Target, a SnoaL-like domain-containing protein from a Syntrophomonadaceae bacterium: MGNEKRENLIIKLAMNFDNDLESKNLEKLPAYFSDDCQIELLGRTLKGREGIGEWLAWLFDNYDELRFVIINVIVKGNILFEEYAFSAVTSDGTKIQSRQAEVIEFDQCNKIRNLRLYFDRIDFAGNLLQHSVSKQEAATIK

Starting antibody Fv, with each chain numbered sequentially: VH: EVQLQQSGAELVKPGASVKLSCTASGFNFEMGSYHWVKQRPEKGLEWIGRISHLPLSTKYDPKFQDKATITADTSSNTAYLQLSSLTSEDTAVYYCAGREFTPFRYWGQGTTLTVSS VL: DIQMTQSPASLSASVGETVTITCRASGNIKWFLAWYQQKQGKSPQLLVYNAKRLKDGVPSRFSGSGSGTQYSLKINSLQPEDFGSYYCQHTLITPFTFGGGTKLEIK

Structure prediction before any mutation:
């Protein structure tokens, strides 16, 4: 199979993965990942099936609505780089917007072996005043 | 190692309010959440609600929505549970618990609240 | 809201016996289920998370199983330190409700 055909398939898989995240499709989401997968965010590494479960539970506990608008996608070989505009509604109804990047490494079976997520933590600090959280907490997030 | 230290026992009169505290060491509040759990002997464990940091948000069991207010102070690594309009039904042990991706991995020692006329 | 039905409410068993505690959810919680042990006068302690995963340090005589709406905690070869109360909890969608509990008493 040529690299161009595989790269087009990888783009399609990433788009389907984002759609299943937006719909909270817990039945399909684990099937995108290899058994030995890793998810890396905020200085943490979550591994395997239990890591996927922890990541999804965290994501869906914090966001009632989420949406990904793709800005750039670059694929070389088995590695996808994606830049997107993330928007979400938190569990208390506050709207969040964040420009994010992710790097996805696929295995030979086109399963996600590694997913690395990059974003600015300050994008999520905007609702601190609404919850009577001190301004010191907002200042120390940086 | 994570430790959760809760405030001391409280004896209060009906109609009053109380604010319980839970101070953590070693807990990463940024990606985690504080949870409050009520225990009466005949009712078992009852989840009250939680507060998370990123994003900052609270959620409550609907039956505690008008009873409980959960807040946090990240600079002191402390979560609070305020209970209002106390009745004898609020007499219980109250636990704080920490969730850092897994279910409630860390638990405080509990705070006994007695509401007595 | 998802309700957790735990059975039995109480259970008497001898050291060396094997016991099973069950928990049924009113809706599909997939594998988002935890088991806790609570000894008299102590706070609850996590035993099992994600239905089947033992917390580090938990003896291998404990095992969790189940999927969908039906879950079990099995304790093989009961030891004196295993008596106390056991609770299940789902952790997928708030409220994160607990089962009613099972009091395990040693005969």
């Amino acid at each position: 199979m040529g690299n161009e055909k595989r790269e087009n398939l990888i783009i399609k898989l990433a788009m389907n993965f984002d759609n299943d995240l937006e719909s909270k499709n817990l039945e399909k989401l684990p099937a995108y990942f290899s058994d030995d997968c890793q998810i890396e965010l905020l200085g943490r590494t979550l591994k395997g099936r239990e890591g996927i479960g922890e990541w999804l539970a965290w994501l869906f506990d914090n966001y009632d609505e989420l949406r990904f608008v793709i800005i750039n996608v670059i694929v070389k070989g088995n590695i996808l780089f994606e830049e997107y505009a993330f928007s979400a509604v938190t569990s208390d109804g506050t709207k969040i917007q964040s420009r994010q990047a992710e790097v996805i490494e696929f295995d030979q079976c086109n399963k996600i072996r590694n997913l690395r997520l990059y974003f600015d933590r300050i994008d999520f600090a905007g609702n601190l005043l609404q919850h009577s959280v001190s301004k010191q907490e907002a200042a120390t997030i940086k | 190692e994570v430790q959760l230290q809760q405030s001391g026992a409280e004896l209060v009169k009906p109609g009053a309010s109380v604010k319980l505290s839970c101070t953590a060491s070693g807990f990463n509040f940024e990606m985690g959440s504080y949870h409050w759990v009520k225990q009466r002997p005949e009712k078992g464990l009852e989840w009250i609600g939680r507060i998370s940091h990123l994003p900052l948000s609270t959620k409550y069991d609907p039956k505690f929505q008008d009873k409980a207010t959960i807040t946090a102070d990240t600079s002191s690594n402390t979560a609070y549970l305020q209970l209002s309009s106390l009745t004898s039904e609020d007499t219980a042990v109250y636990y704080c618990a920490g969730r850092e991706f897994t279910p409630f991995r860390y638990w405080g020692q509990g705070t006994t609240l007695t509401v007595s006329s | 809201d998802i309700q957790m039905t735990q059975s039995p409410a109480s259970l008497s068993a001898s050291v060396g016996e094997t016991v099973t505690i069950t928990c049924r959810a009113s809706g599909n919680i997939k594998w988002f289920l935890a088991w806790y042990q609570q000894k008299q006068g102590k706070s609850p302690q996590l035993l099992v998370y994600n239905a089947k995963r033992l917390k580090d340090g938990v003896p291998s005589r404990f095992s969790g199983s189940g999927s969908g709406t039906q879950y079990s905690l099995k304790i093989n070869s009961l030891q004196p330190e295993d008596f106390g109360s056991y609770y299940c909890q789902h952790t997928l969608i708030t409220p994160f409700t607990f089962g009613g509990g099972t009091k395990l008493e040693i005969k």

The site centers on a helical stretch of the target from Glu50 to Asn62, flanked by Leu26 and Glu27, strand residues such as Arg44, and a patch around Phe124. All structures and binding effects here come from computation, not experiment. Each step mutates the current lead, the best design so far.

## Step 1

Problem: Light-chain Trp31 rests against target Pro30 and Gly53. What is the expected binding outcome of Trp31 to Phe?

Solution: Probably diminished binding. The complex cannot be modelled confidently, so any reason is tentative, but the smaller ring may cover this surface less well.

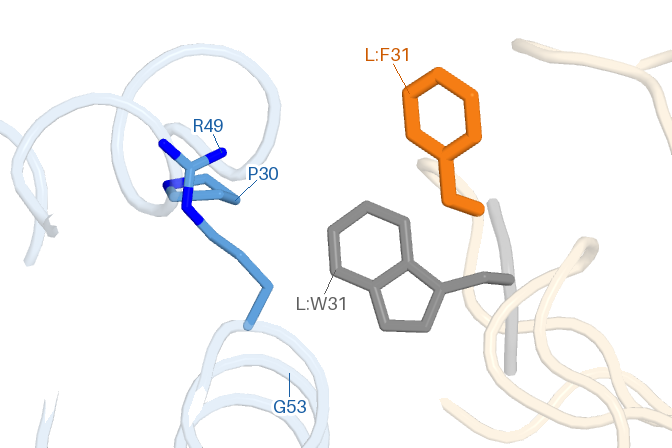
Light-chain Trp31 to Phe, with the old side chain gray, the new one orange, and target Pro30, Arg49 and Gly53 blue. The close-ups each come from a single predicted structure, whose polar contacts are dashed; the discussion ignores those that don't recur across predictions.

## Step 2

Problem: Heavy-chain Arg50 forms a salt bridge with target Asp61 and hydrogen-bonds to its backbone. Heavy-chain Leu56 touches target Asn127 and Leu128. After Arg50 to Lys and Leu56 to Ser, how well is the antibody predicted to bind?

Solution: Probably less well than before. No reliable pose emerges. Lysine has fewer hydrogen-bond donors and serine less packing surface, but neither mutation is tested alone.

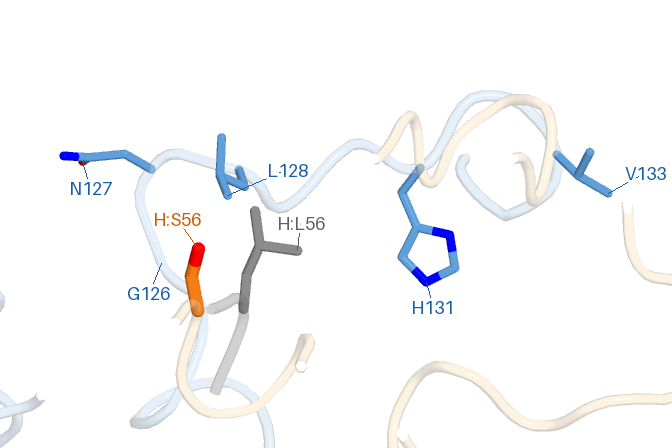
Heavy-chain Leu56 to Ser, near target Asn127, Leu128 and His131.

## Step 3

Problem: Heavy-chain Lys59 pairs with target Asp64 and touches Ser91. Classify the predicted effect of Lys59 to His on binding as increased, decreased or unchanged.

Solution: Decreased. The pose is again uncertain. Histidine, shorter and mostly neutral, may be a poor partner for this acidic edge.

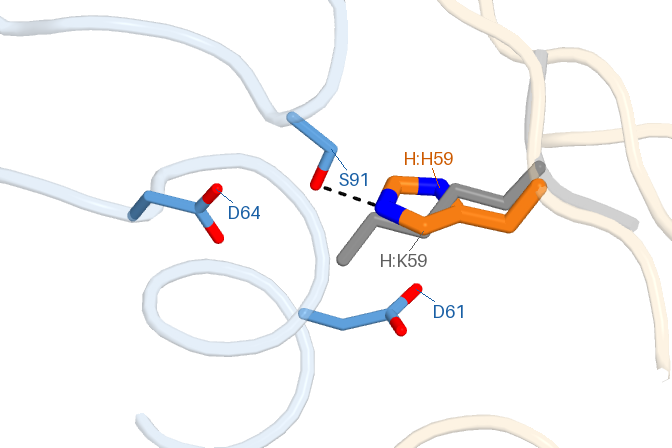
Heavy-chain Lys59 to His, near target Asp61, Asp64 and Ser91.

## Step 4

Problem: Heavy-chain Thr102 grazes target Glu54. Light-chain Lys30 lies against target Leu26 and Glu27, forming a salt bridge with the latter. After Thr102 to Gly and Lys30 to Tyr, is this a worse binder than the current lead?

Solution: No, it is predicted to bind better, and both mutations are kept. Tyr30 retains the packing and hydrogen-bonds to Glu27, while Gly102 remains peripheral. The ring may suit Leu26, or glycine may relax its loop; their contributions cannot be separated.

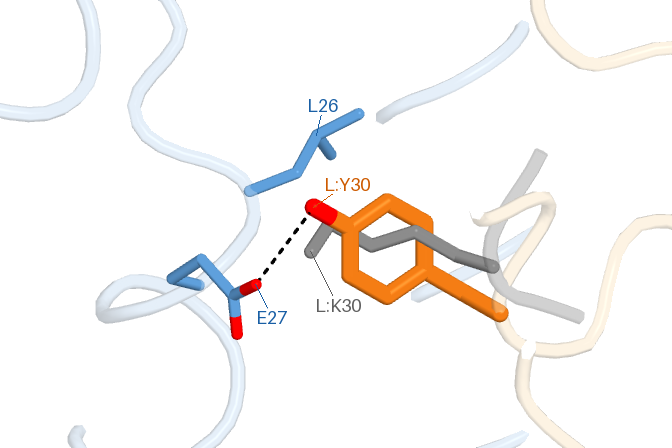
Light-chain Lys30 to Tyr, beside target Leu26 and Glu27.

## Step 5

Problem: Heavy-chain Leu56 touches target Leu128, and its backbone hydrogen-bonds to Asn127. Does Leu56 to Arg compromise binding relative to the current lead?

Solution: No, it is a predicted improvement and is carried forward. Arg56 keeps both contacts and also reaches target His131, which plausibly helps. Elsewhere, heavy-chain Met31 and Leu54 gain packing.

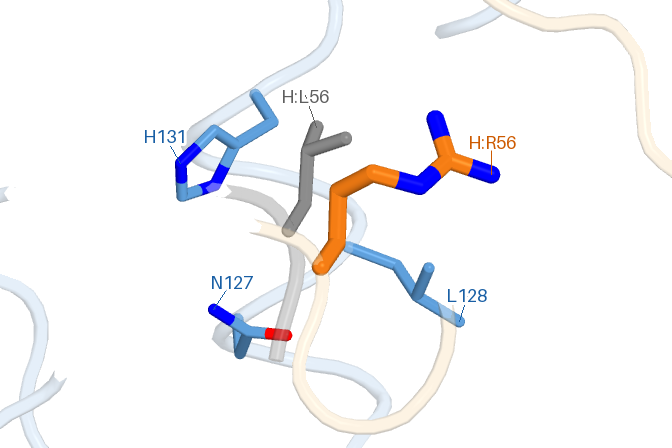
Heavy-chain Leu56 to Arg, beside target Asn127, Leu128 and His131.

## Step 6

Problem: Heavy-chain Arg56 now contacts target Asn127, Leu128 and His131. In your view, is Arg56 to Lys a gain or a loss for predicted binding?

Solution: Seemingly a loss. Lys56 keeps only the Leu128 contact. Since the charge is unchanged, arginine's reach and flat guanidinium group probably matter more than charge alone.

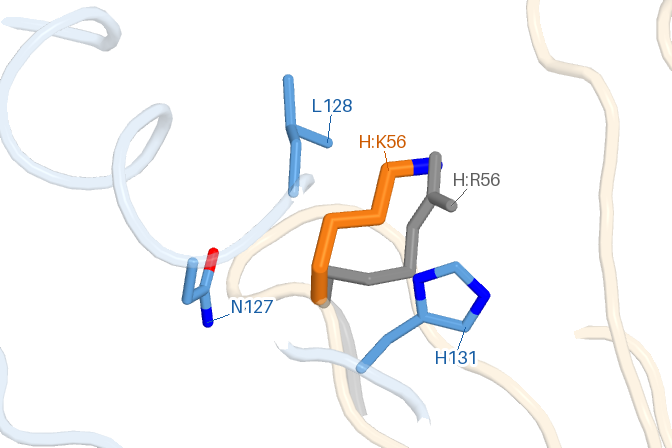
Heavy-chain Arg56 to Lys, near target Asn127, Leu128 and His131.

## Step 7

Problem: Heavy-chain His53 touches target Leu128, and heavy-chain Pro55 nestles among target Trp58, Asn62, Tyr63, Thr90 and Phe124. What is the expected outcome of His53 to Thr with Pro55 to Leu?

Solution: Probably diminished binding. Thr53 makes no lasting contact, Leu55 misses Trp58 and Thr90, and neighboring Arg56 lets go of target Asn127 and His131. Either mutation could be unsettling the loop.

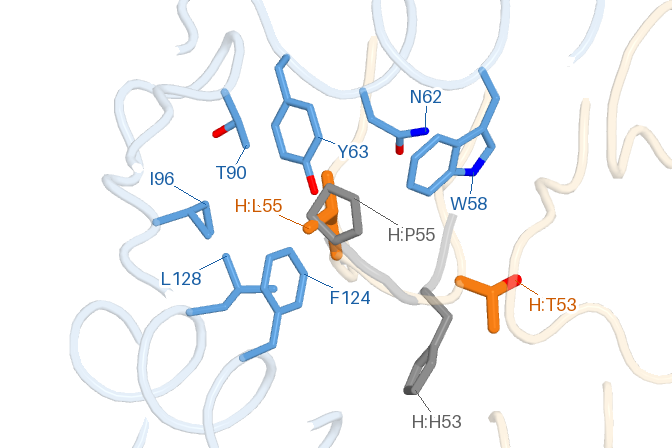
Heavy-chain His53 to Thr and Pro55 to Leu, near target Trp58, Tyr63, Phe124 and Leu128.

## Step 8

Problem: Heavy-chain Pro55 sits in that same largely aromatic pocket. After Pro55 to Leu alone, how well is the antibody expected to bind?

Solution: Probably less well than before. Leu55 again loses target Trp58 and Thr90, and heavy-chain His53, Leu54 and Arg56 all shed contacts. Proline's compact, rigid ring likely both fits the pocket and shapes the loop.

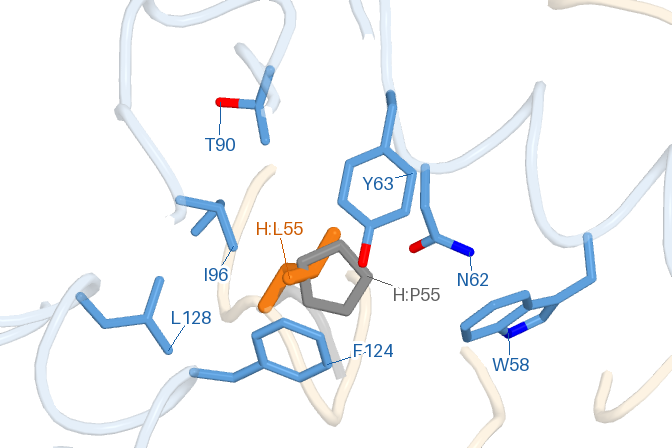
Heavy-chain Pro55 to Leu, amid target Trp58, Asn62, Tyr63, Thr90 and Phe124.

## Step 9

Problem: Light-chain Phe32 covers target Leu26, Gly53 and Ala57. Does Phe32 to Leu leave predicted binding increased, decreased or unchanged?

Solution: Decreased. Leu32 touches Gly53 and Glu54 but loses Leu26 and Ala57. Glycine and alanine leave a flat patch on the helix, which an aromatic ring probably covers better.

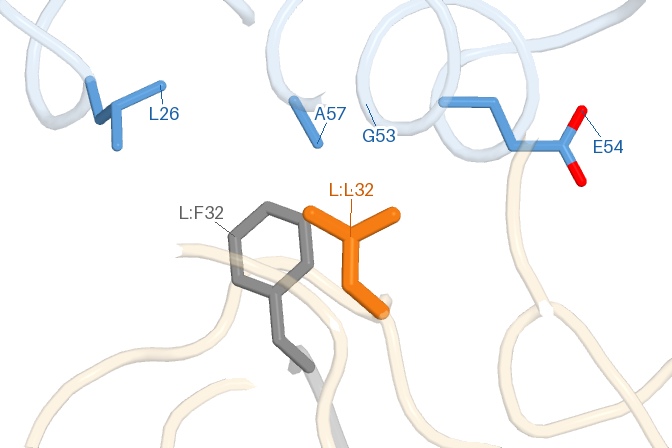
Light-chain Phe32 to Leu, near target Leu26, Gly53, Glu54 and Ala57.

## Step 10

Problem: Heavy-chain Glu30 lies against target Leu42 and Arg121, forming a salt bridge with the arginine. Is the antibody a worse binder than the current lead after Glu30 to Asp?

Solution: Yes, it is predicted to bind worse. Asp30 preserves the salt bridge but loses the packing, suggesting that glutamate's extra methylene is useful.

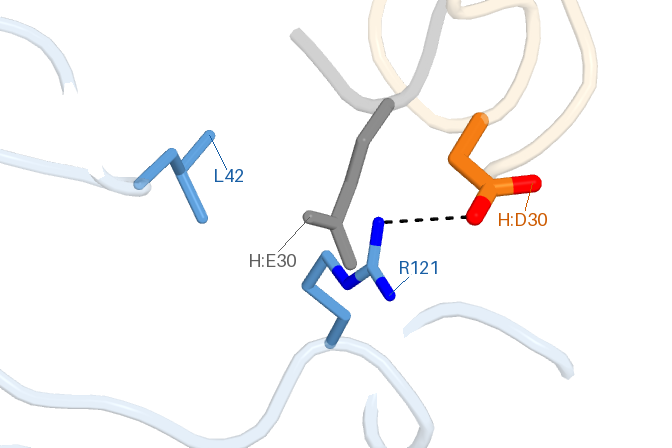
Heavy-chain Glu30 to Asp, near target Leu42 and Arg121.

## Step 11

Problem: Heavy-chain Glu30 contacts target Leu42 and Arg121, while heavy-chain Pro55 fills the pocket by target Trp58. Does combining Glu30 to Asp with Pro55 to Leu compromise binding?

Solution: Yes, by prediction it does, as each mutation does separately. Asp30 holds Arg121 but misses Leu42. Leu55 picks up target Ile96, which apparently cannot make up for losing Trp58 and Thr90.

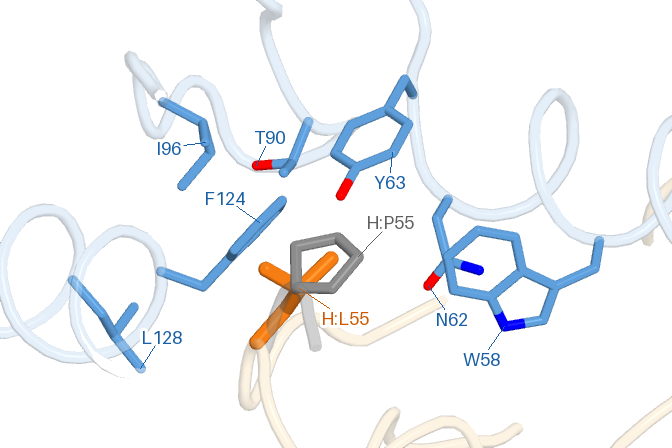
Heavy-chain Pro55 to Leu, amid target Trp58, Tyr63, Thr90, Ile96 and Phe124.

## Step 12

Problem: Light-chain Asn50 hydrogen-bonds to target Glu54. Would you call Asn50 to Ala a gain or a loss for modelled binding?

Solution: Seemingly a loss. Ala50 touches target Glu50 instead. A methyl group cannot donate a hydrogen bond, so it probably suits this acidic surface less well.

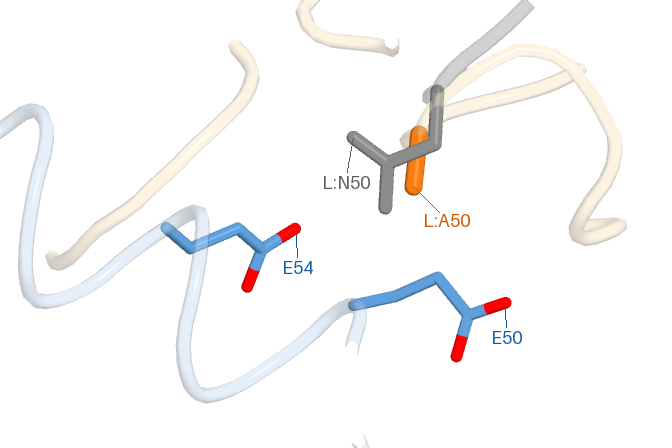
Light-chain Asn50 to Ala, near target Glu50 and Glu54.

## Step 13

Problem: Light-chain Thr94 only brushes target Asp61. What binding outcome is expected from Thr94 to Ser?

Solution: Probably improved binding, and this becomes the current lead. Ser94 hydrogen-bonds to Asp61 through both backbone and side chain, and light-chain Ile93 gains contact with target Phe60. Dropping the methyl group may let the loop settle closer.

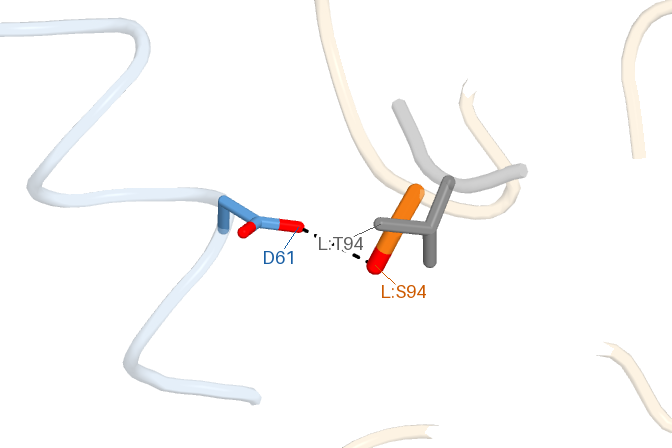
Light-chain Thr94 to Ser, beside target Asp61.

## Step 14

Problem: Light-chain Arg53 forms a salt bridge with target Glu50, and light-chain Ser94 hydrogen-bonds to target Asp61. After Arg53 to Ser and Ser94 to Asp, how well is the antibody predicted to bind?

Solution: Probably far less well than before. Ser53 offers Glu50 a hydrogen bond in place of the salt bridge, and Asp94 puts a negative charge next to Asp61. Both changes plausibly disfavor this acidic helix, though their shares are unknown.

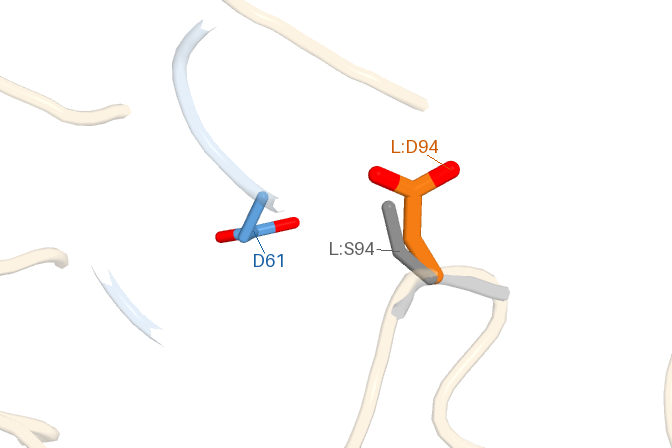
Light-chain Ser94 to Asp, beside target Asp61.

## Step 15

Problem: Heavy-chain Phe101 packs among target Arg44, Leu46, Glu54, Trp55 and Trp58, and light-chain Phe96 touches target Asp61. Classify the predicted effect on binding of Phe101 to His with Phe96 to Tyr.

Solution: Decreased. Tyr96 gains a hydrogen bond to Asp61, while His101 trades its packing for one to Arg44. Lost hydrophobic contact is a plausible cause, but neither mutation is isolated.

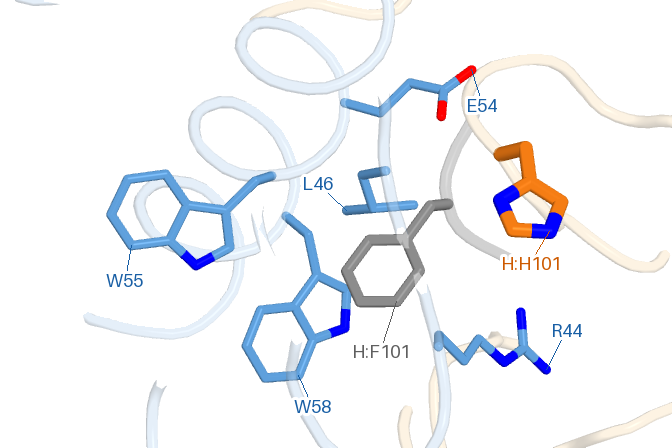
Heavy-chain Phe101 to His, near target Arg44, Leu46, Glu54, Trp55 and Trp58.

## Step 16

Problem: Heavy-chain Ser52 hydrogen-bonds to target Asn62. After Ser52 to Asn, is this a worse binder than the current lead?

Solution: No, it is predicted to bind about the same, and Ser52 stays. Asn52 keeps the bond and adds another to target Trp58, so the contacts alone do not explain the tie.

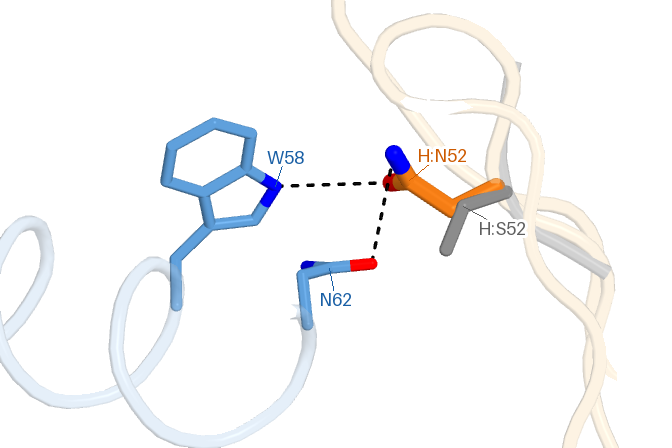
Heavy-chain Ser52 to Asn, beside target Trp58 and Asn62.

## The resulting design

The best design comes from step 13 and carries heavy-chain Leu56 to Arg and Thr102 to Gly, plus light-chain Lys30 to Tyr and Thr94 to Ser. Its interface is modelled with confidence, and it is predicted to bind far better than the start.

Final sequence: VH: EVQLQQSGAELVKPGASVKLSCTASGFNFEMGSYHWVKQRPEKGLEWIGRISHLPRSTKYDPKFQDKATITADTSSNTAYLQLSSLTSEDTAVYYCAGREFGPFRYWGQGTTLTVSS VL: DIQMTQSPASLSASVGETVTITCRASGNIYWFLAWYQQKQGKSPQLLVYNAKRLKDGVPSRFSGSGSGTQYSLKINSLQPEDFGSYYCQHTLISPFTFGGGTKLEIK

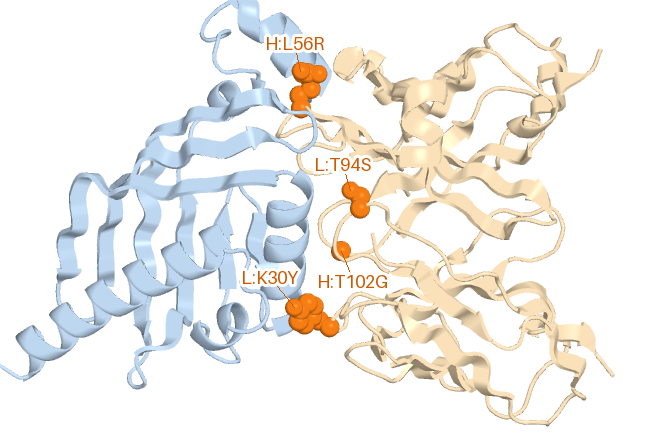
The final complex, with the target pale blue, the antibody pale orange and the mutated side chains as orange spheres.

## What this target wants

The predictions favor hydrogen-bond donors and positive charges along the target's acidic helix: heavy-chain Arg50 and light-chain Ser94 at Asp61, light-chain Asn50 at Glu54, and light-chain Arg53 at Glu50. Heavy-chain Lys59 is preferred to histidine nearby, while target Arg121 and Arg44 pair with heavy-chain Glu30 and Glu100.

They also favor well-fitted rings: light-chain Trp31 and Phe32 near target Gly53, light-chain Tyr30 at Leu26, heavy-chain Phe101 by Trp55 and Trp58, and heavy-chain Pro55 by Tyr63 and Phe124. Evidence for Tyr30, Phe101, Arg50 and Arg53 comes only from paired mutations. Arginine does best of the residues tried at heavy-chain 56, although its contacts are not prominent in the final model. Heavy-chain 52 accepts serine or asparagine.

The models argue against placing an acid beside target Asp61, shrinking the aromatic side chains, putting leucine at heavy-chain 55, or assuming that a shorter residue of the same charge will serve equally well.